# Redesigning a minibinder for an Enterococcus HMA domain-containing protein

Target sequence: MTEHLQTLFISGMACLGCAGEIKYALEKNPSISVRKVNLEEGLVTIATKTDLSISVINQLLKNTNYKAL

Starting binder: SDIIDALKAMVIANGVVETDEVLEVFDNFELVLEENSPETLARSFAEQIHRVAGISDETYRTIYRKAYEIIRAYFAN

A model of the two together, with the target as the first chain:
Amino acid sequence: MTEHLQTLFISGMACLGCAGEIKYALEKNPSISVRKVNLEEGLVTIATKTDLSISVINQLLKNTNYKAL
Amino acid sequence: SDIIDALKAMVIANGVVETDEVLEVFDNFELVLEENSPETLARSFAEQIHRVAGISDETYRTIYRKAYEIIRAYFAN
Repeated sequence: MTEHLQTLFISGMACLGCAGEIKYALEKNPSISVRKVNLEEGLVTIATKTDLSISVINQLLKNTNYKAL
Repeated sequence: SDIIDALKAMVIANGVVETDEVLEVFDNFELVLEENSPETLARSFAEQIHRVAGISDETYRTIYRKAYEIIRAYFAN
């Protein structure tokens, strides 16, 4: 089983609570595991079975104030 | 982990009650630990505790300072 690590730039992230909200939203897809969050740069590292498009990521975030760019 | 245990002990010593909201702060902290500077970690930690625990500004400033000391010591090892 091969893990794919993607680093996503996500706008709207400024605080520790933001990291938790993003994790909750993305992990509604059970194939996604949020591994690390860089608050300073707005970067989120996820592990998946395959790389996911920005469009797929933004569907998961659509009810939030966060957007992957 | 040792840093999470140290931060928990410190906030409890400063009067923070371990509500579900406070415990979530520590789950979130683990996500950011590897990728951020000690100053960002301390600030974001103390800010979130301040928001969810309803502590005074004075207690917030104490927690911020002590969190920074704990986090810096962790990275020094």

All structures and outcomes here are computed rather than measured, with each design judged at its predicted interface.

## Phenylalanine in place of Val32 and Ser44, isoleucine in place of Phe45

Are these binder substitutions expected to enhance or reduce affinity?

Prediction: Reduce it, so the starting binder remains the parent. Phe32 adds contact with target Ala19, and Phe44 settles against target Leu16 and Leu39. However, the binder's Leu31 changes partners, Asn28 leaves target Leu16, and Asn36 loses a hydrogen bond. The rings may be displacing their neighbors.

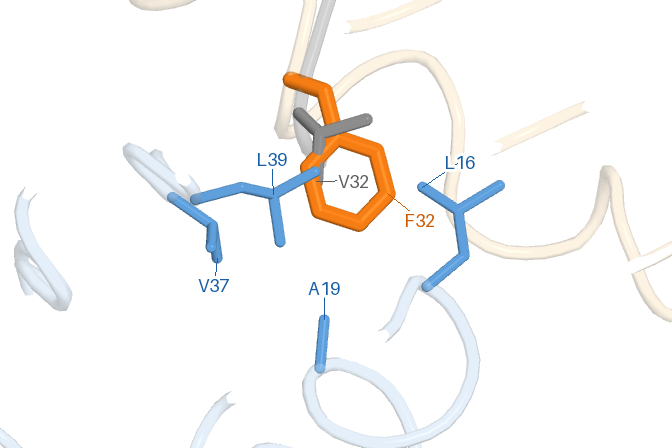
Phenylalanine (orange) in place of Val32 (gray), with target Leu16, Ala19, Val37 and Leu39 (blue). Here and below, any dashes link polar atoms that lie close in one sampled model; only those that persist from model to model count as bonds in the text.

## Arginine in place of Glu35

Does this substitution improve complementarity with the target?

Prediction: No, binding worsens sharply. Glu35 forms a salt bridge with target Lys36, which arginine might repel. The mutant cannot be placed reliably, so its contacts are unknown.

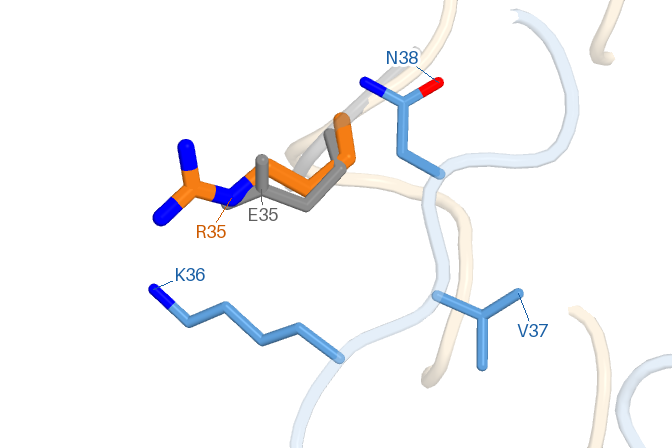
Arginine in place of Glu35, with target Lys36, Val37 and Asn38.

## Tryptophan in place of Val25, tyrosine in place of Leu31, leucine in place of Val32

Is this mutant a gain or a loss for binding?

Prediction: Seemingly a large loss. The parent's Leu31 rests on target Ala19 and Lys23, and its Val32 on target Leu16, Val37 and Leu39. Three larger side chains may overcrowd the interface, though there is no trustworthy model of the complex to check.

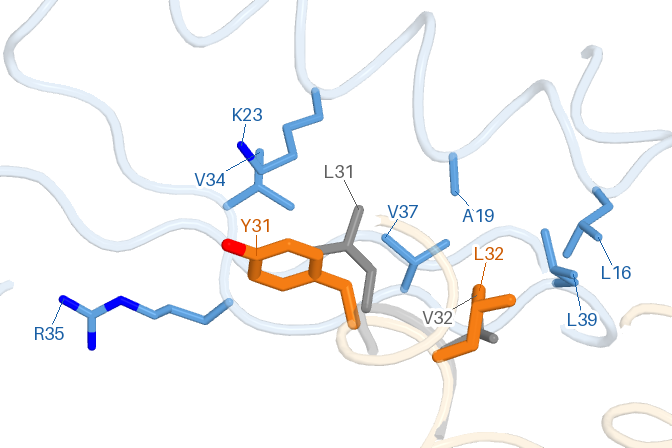
Tyrosine and leucine in place of Leu31 and Val32, with target Leu16, Ala19, Lys23 and Val37.

## Phenylalanine in place of Arg51

Does binding drop in this mutant?

Prediction: No, it holds about steady, and the parent stays. Arg51 only grazes target Cys15, and phenylalanine finds no lasting partner. Binder Phe29 gains contact with target Leu16, without evident benefit.

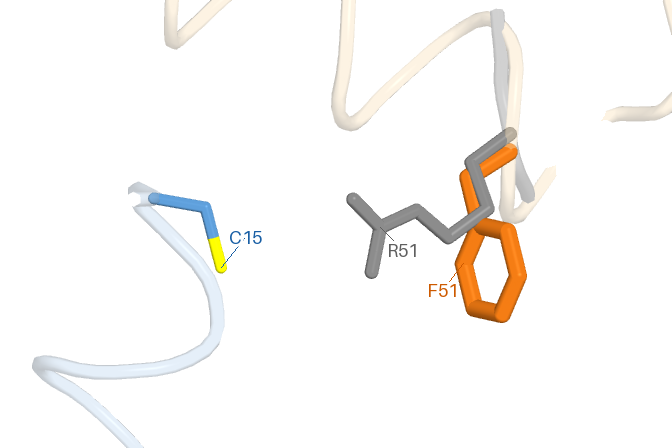
Phenylalanine in place of Arg51, with target Cys15.

## Valine in place of Ser44

Can I order this mutant without worrying about losing binding?

Prediction: Yes, binding should improve, and this becomes the parent. Serine hardly reaches target Leu16 and Leu39, whereas valine nestles against both, plausibly because a small hydrophobic group suits these leucines better than a hydroxyl. Binder Phe29, Leu31 and Asn36 also gain contacts.

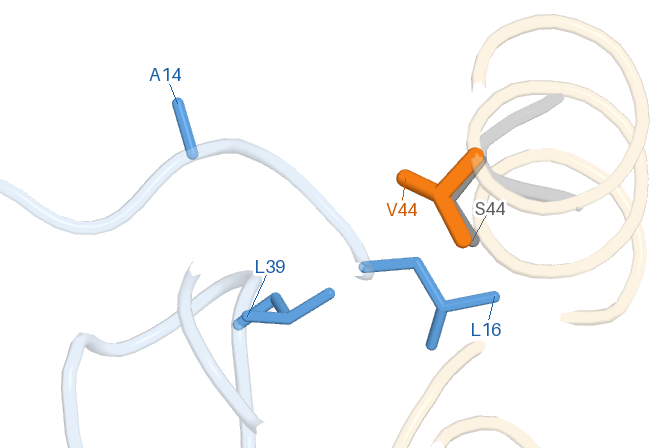
Valine in place of Ser44, with target Ala14, Leu16 and Leu39.

## Aspartate in place of Asn28, serine in place of Glu35

Is this pair likely to hurt the interaction?

Prediction: No, it should help, and both carry forward. Asp28 still touches target Leu16. Ser35 keeps the backbone hydrogen bond to target Asn38 but gives up the salt bridge to target Lys36, while binder Gln48 loses its hydrogen bond to target Gly17. These contacts do not explain the gain, but that salt bridge appears dispensable.

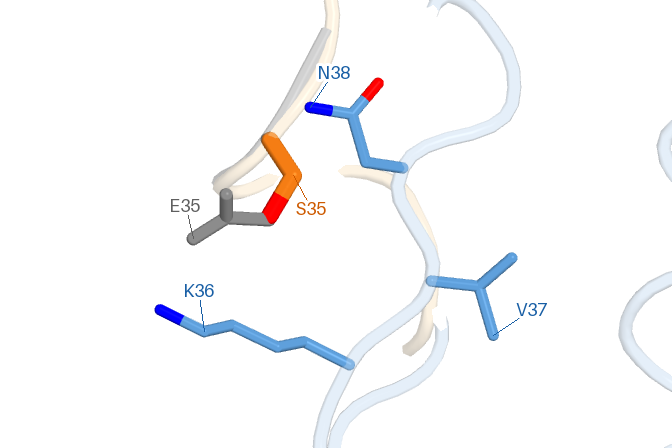
Serine in place of Glu35, with target Lys36, Val37 and Asn38.

## Alanine in place of Asp5, glutamate in place of Gln48, lysine in place of Phe75

Is this trio expected to enhance or reduce affinity?

Prediction: Enhance it, so all three join the parent. Binder positions 5 and 75 stay off the interface, and Glu48 lies against target Leu16 as glutamine did. Binder Glu34 gains a salt bridge with target Lys36, which may help, but no single substitution can take the credit.

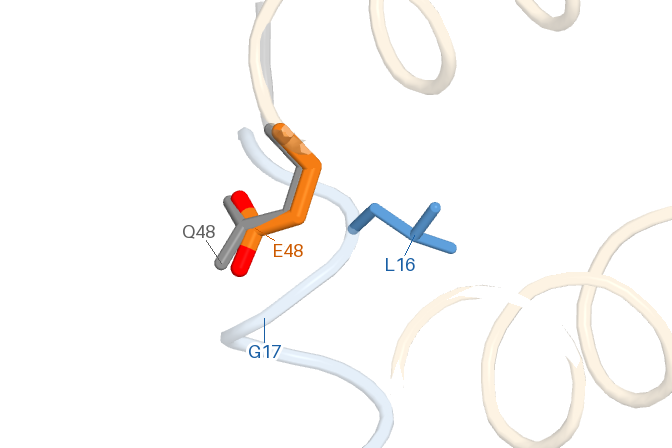
Glutamate in place of Gln48, with target Leu16 and Gly17.

## Leucine in place of Val44, glutamine in place of Glu48

Do these substitutions improve the fit to the target?

Prediction: No, binding worsens greatly. Leu44 keeps target Leu39 but trades Leu16 for Cys15, while Gln48 still touches target Leu16. Leucine may be too long here, and the lost charge could also matter.

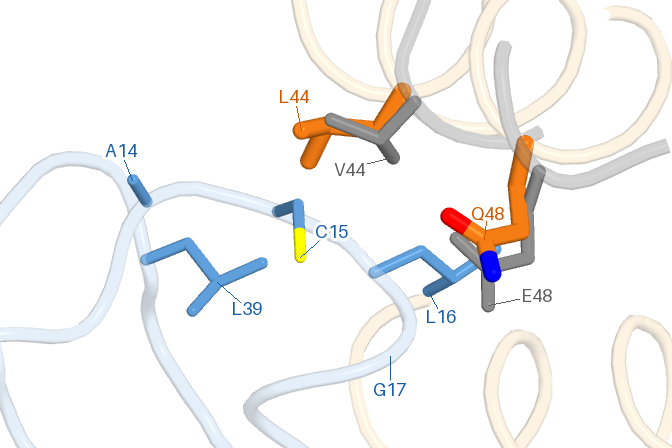
Leucine and glutamine in place of Val44 and Glu48, with target Cys15, Leu16 and Leu39.

## Lysine in place of Arg51, arginine in place of Tyr64 and Glu69

Would you call this mutant a gain or a loss?

Prediction: Seemingly a wash, leaving the parent unchanged. None of these positions holds onto the target before or after. Binder Glu48 picks up a hydrogen bond to the backbone of target Gly17, to little apparent effect.

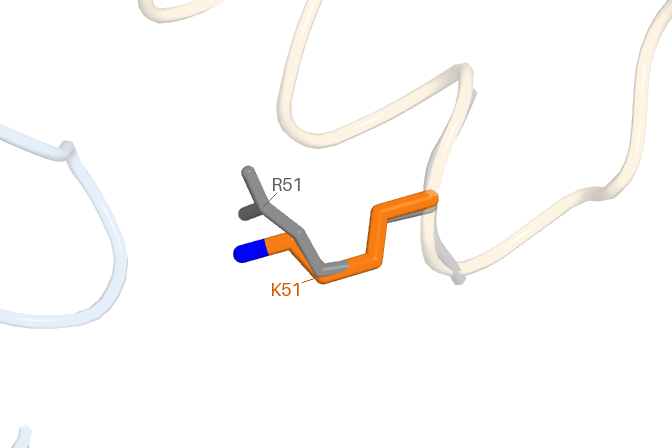
Lysine in place of Arg51, with no target residue near enough to draw.

## Tyrosine in place of Val32

Does binding drop with this substitution?

Prediction: Yes, steeply. Tyrosine forms hydrogen bonds to the backbone of target Cys18 and Ala19, but it loses target Leu16, as do binder Asp28, Phe29 and Val44. The bulky ring seems to pry apart a hydrophobic cluster worth more than the new bonds.

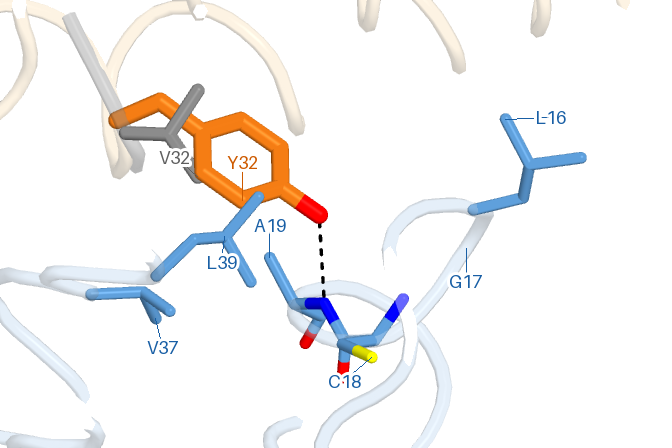
Tyrosine in place of Val32, with target Leu16, Cys18, Ala19, Val37 and Leu39.

## Histidine in place of Asp28, aspartate in place of Leu31

Can I order this pair without risking binding?

Prediction: No, binding likely falls a long way. His28 adds contact with target Gly20, while Asp31 forms a salt bridge with target Lys23 but leaves Ala19. The charge pair may not repay the cost of stripping water from aspartate, although histidine could share the blame.

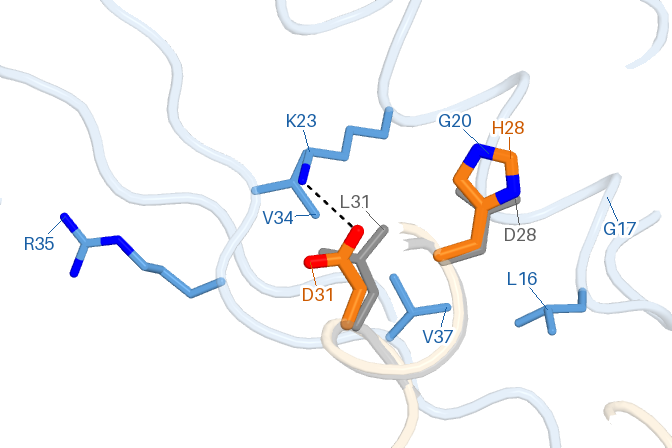
Histidine and aspartate in place of Asp28 and Leu31, with target Leu16, Gly20 and Lys23.

## Proline in place of Leu31, glutamate in place of Ser35

Are these substitutions likely to hurt the interaction?

Prediction: Yes, probably badly. Glu35 regains its salt bridge with target Lys36, but Pro31 loses target Ala19. Proline also tends to distort helices and may strain the binder's second, though the backbone hydrogen bond with target Val37 survives. The two substitutions' effects cannot be separated.

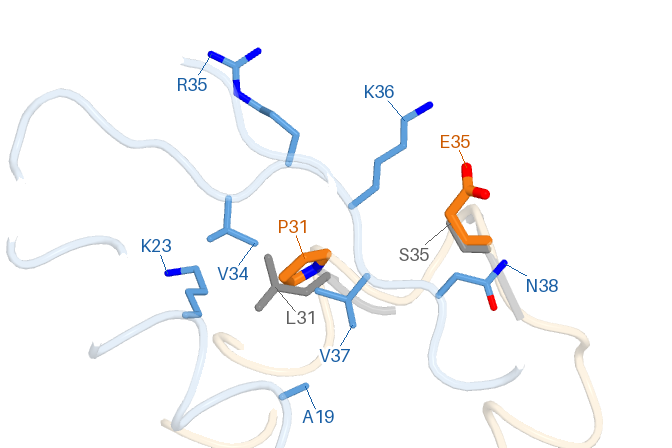
Proline and glutamate in place of Leu31 and Ser35, with target Ala19, Lys23, Lys36 and Asn38.

## Leucine in place of Val44

Is this substitution alone expected to enhance or reduce affinity?

Prediction: Reduce it. Leucine again exchanges target Leu16 for Cys15, suggesting that valine's compact shape fits better. The loss is milder than when glutamine accompanies it, hinting that binder Glu48 contributes.

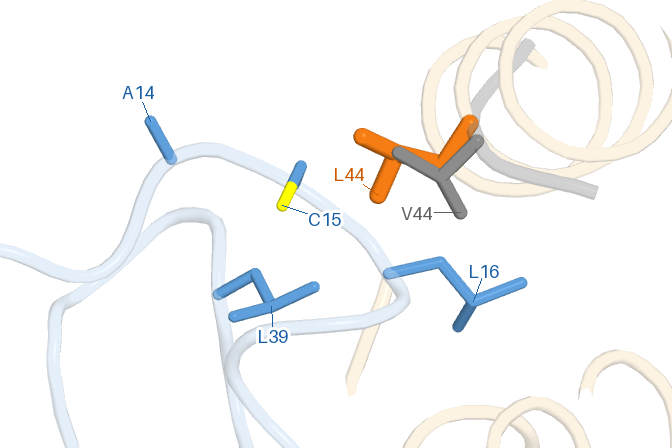
Leucine in place of Val44, with target Cys15, Leu16 and Leu39.

## Isoleucine in place of Thr40

Does this substitution make the interface more complementary?

Prediction: No, binding becomes much worse. Isoleucine still touches target Glu40 but lacks the hydroxyl to hydrogen-bond with it, and binder Ser37 loses a hydrogen bond to the same residue. The carboxylate is probably left short of polar partners.

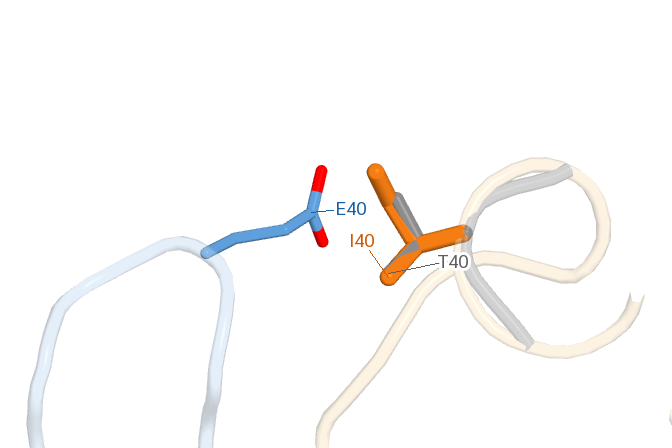
Isoleucine in place of Thr40, with target Glu40.

## Tyrosine in place of Leu31, glutamate in place of Val32, glutamine in place of Ser35

Is this combination a gain or a loss?

Prediction: Seemingly a heavy loss, and no dependable binding arrangement emerges. Glutamate would put a charge where valine meets target Leu16, Val37 and Leu39. That is a plausible cause, as is tyrosine's bulk, but neither is isolated.

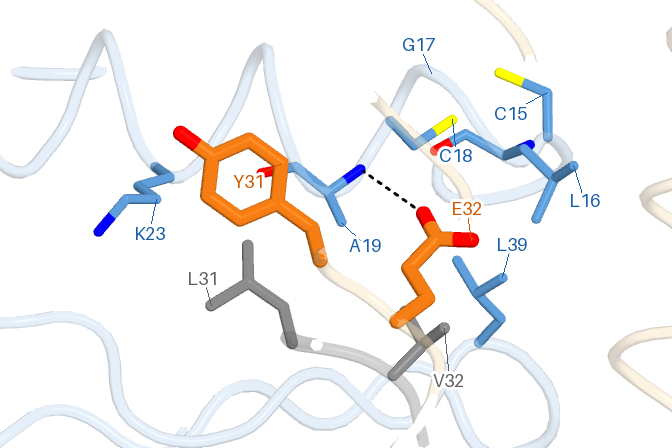
Tyrosine and glutamate in place of Leu31 and Val32, with target Leu16, Ala19, Lys23 and Leu39.

## Valine in place of Leu31

Does binding to the target drop?

Prediction: Yes, it drops. Valine touches target Lys23 and Val37 and keeps the backbone hydrogen bond with the latter, but no longer reaches target Ala19. Leucine's extra length appears useful.

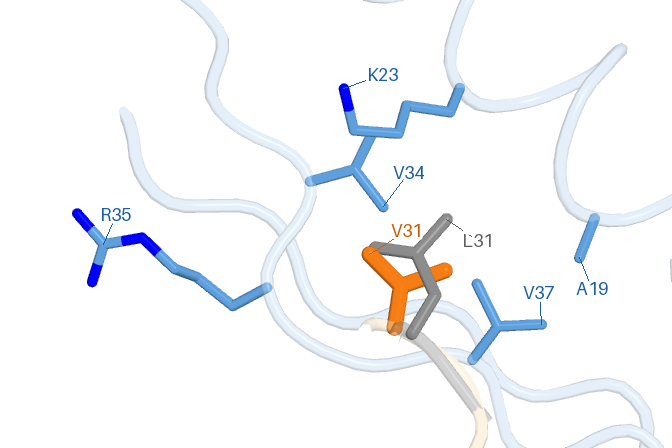
Valine in place of Leu31, with target Ala19, Lys23 and Val37.

## The final design

The best design has alanine in place of Asp5, aspartate in place of Asn28, serine in place of Glu35, valine in place of Ser44, glutamate in place of Gln48 and lysine in place of Phe75. Its interface is confidently modelled, and it is predicted to bind far better than the starting binder.

Final sequence: SDIIAALKAMVIANGVVETDEVLEVFDDFELVLESNSPETLARVFAEEIHRVAGISDETYRTIYRKAYEIIRAYKAN

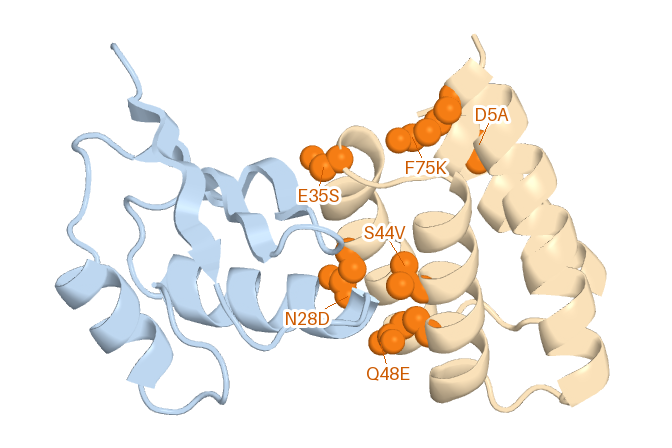
The final complex, with the target pale blue, the binder pale orange and changed side chains as orange spheres.

## What this target wants

The predictions favor closely sized hydrophobic side chains on the binder's second and third helices: leucine at 31 against target Ala19 and Lys23, and valines at 32 and 44 against target Leu16 and Leu39. Binder Asp28, Phe29 and Glu48 complete the cluster around target Leu16.

Beside that core, they favor polar partners. Binder Glu34 pairs with target Lys36, a small serine suffices at 35, and binder Asn36 hydrogen-bonds to the target's backbone. The binder's Ser37 and Thr40 offer hydroxyls to target Glu40.

They disfavor mutants that put rings or charges at binder positions 31 and 32, proline or valine at 31, arginine at 35, isoleucine at 40, or larger side chains at 44. In these models, an added hydrogen bond or salt bridge does not make up for disturbed hydrophobic packing.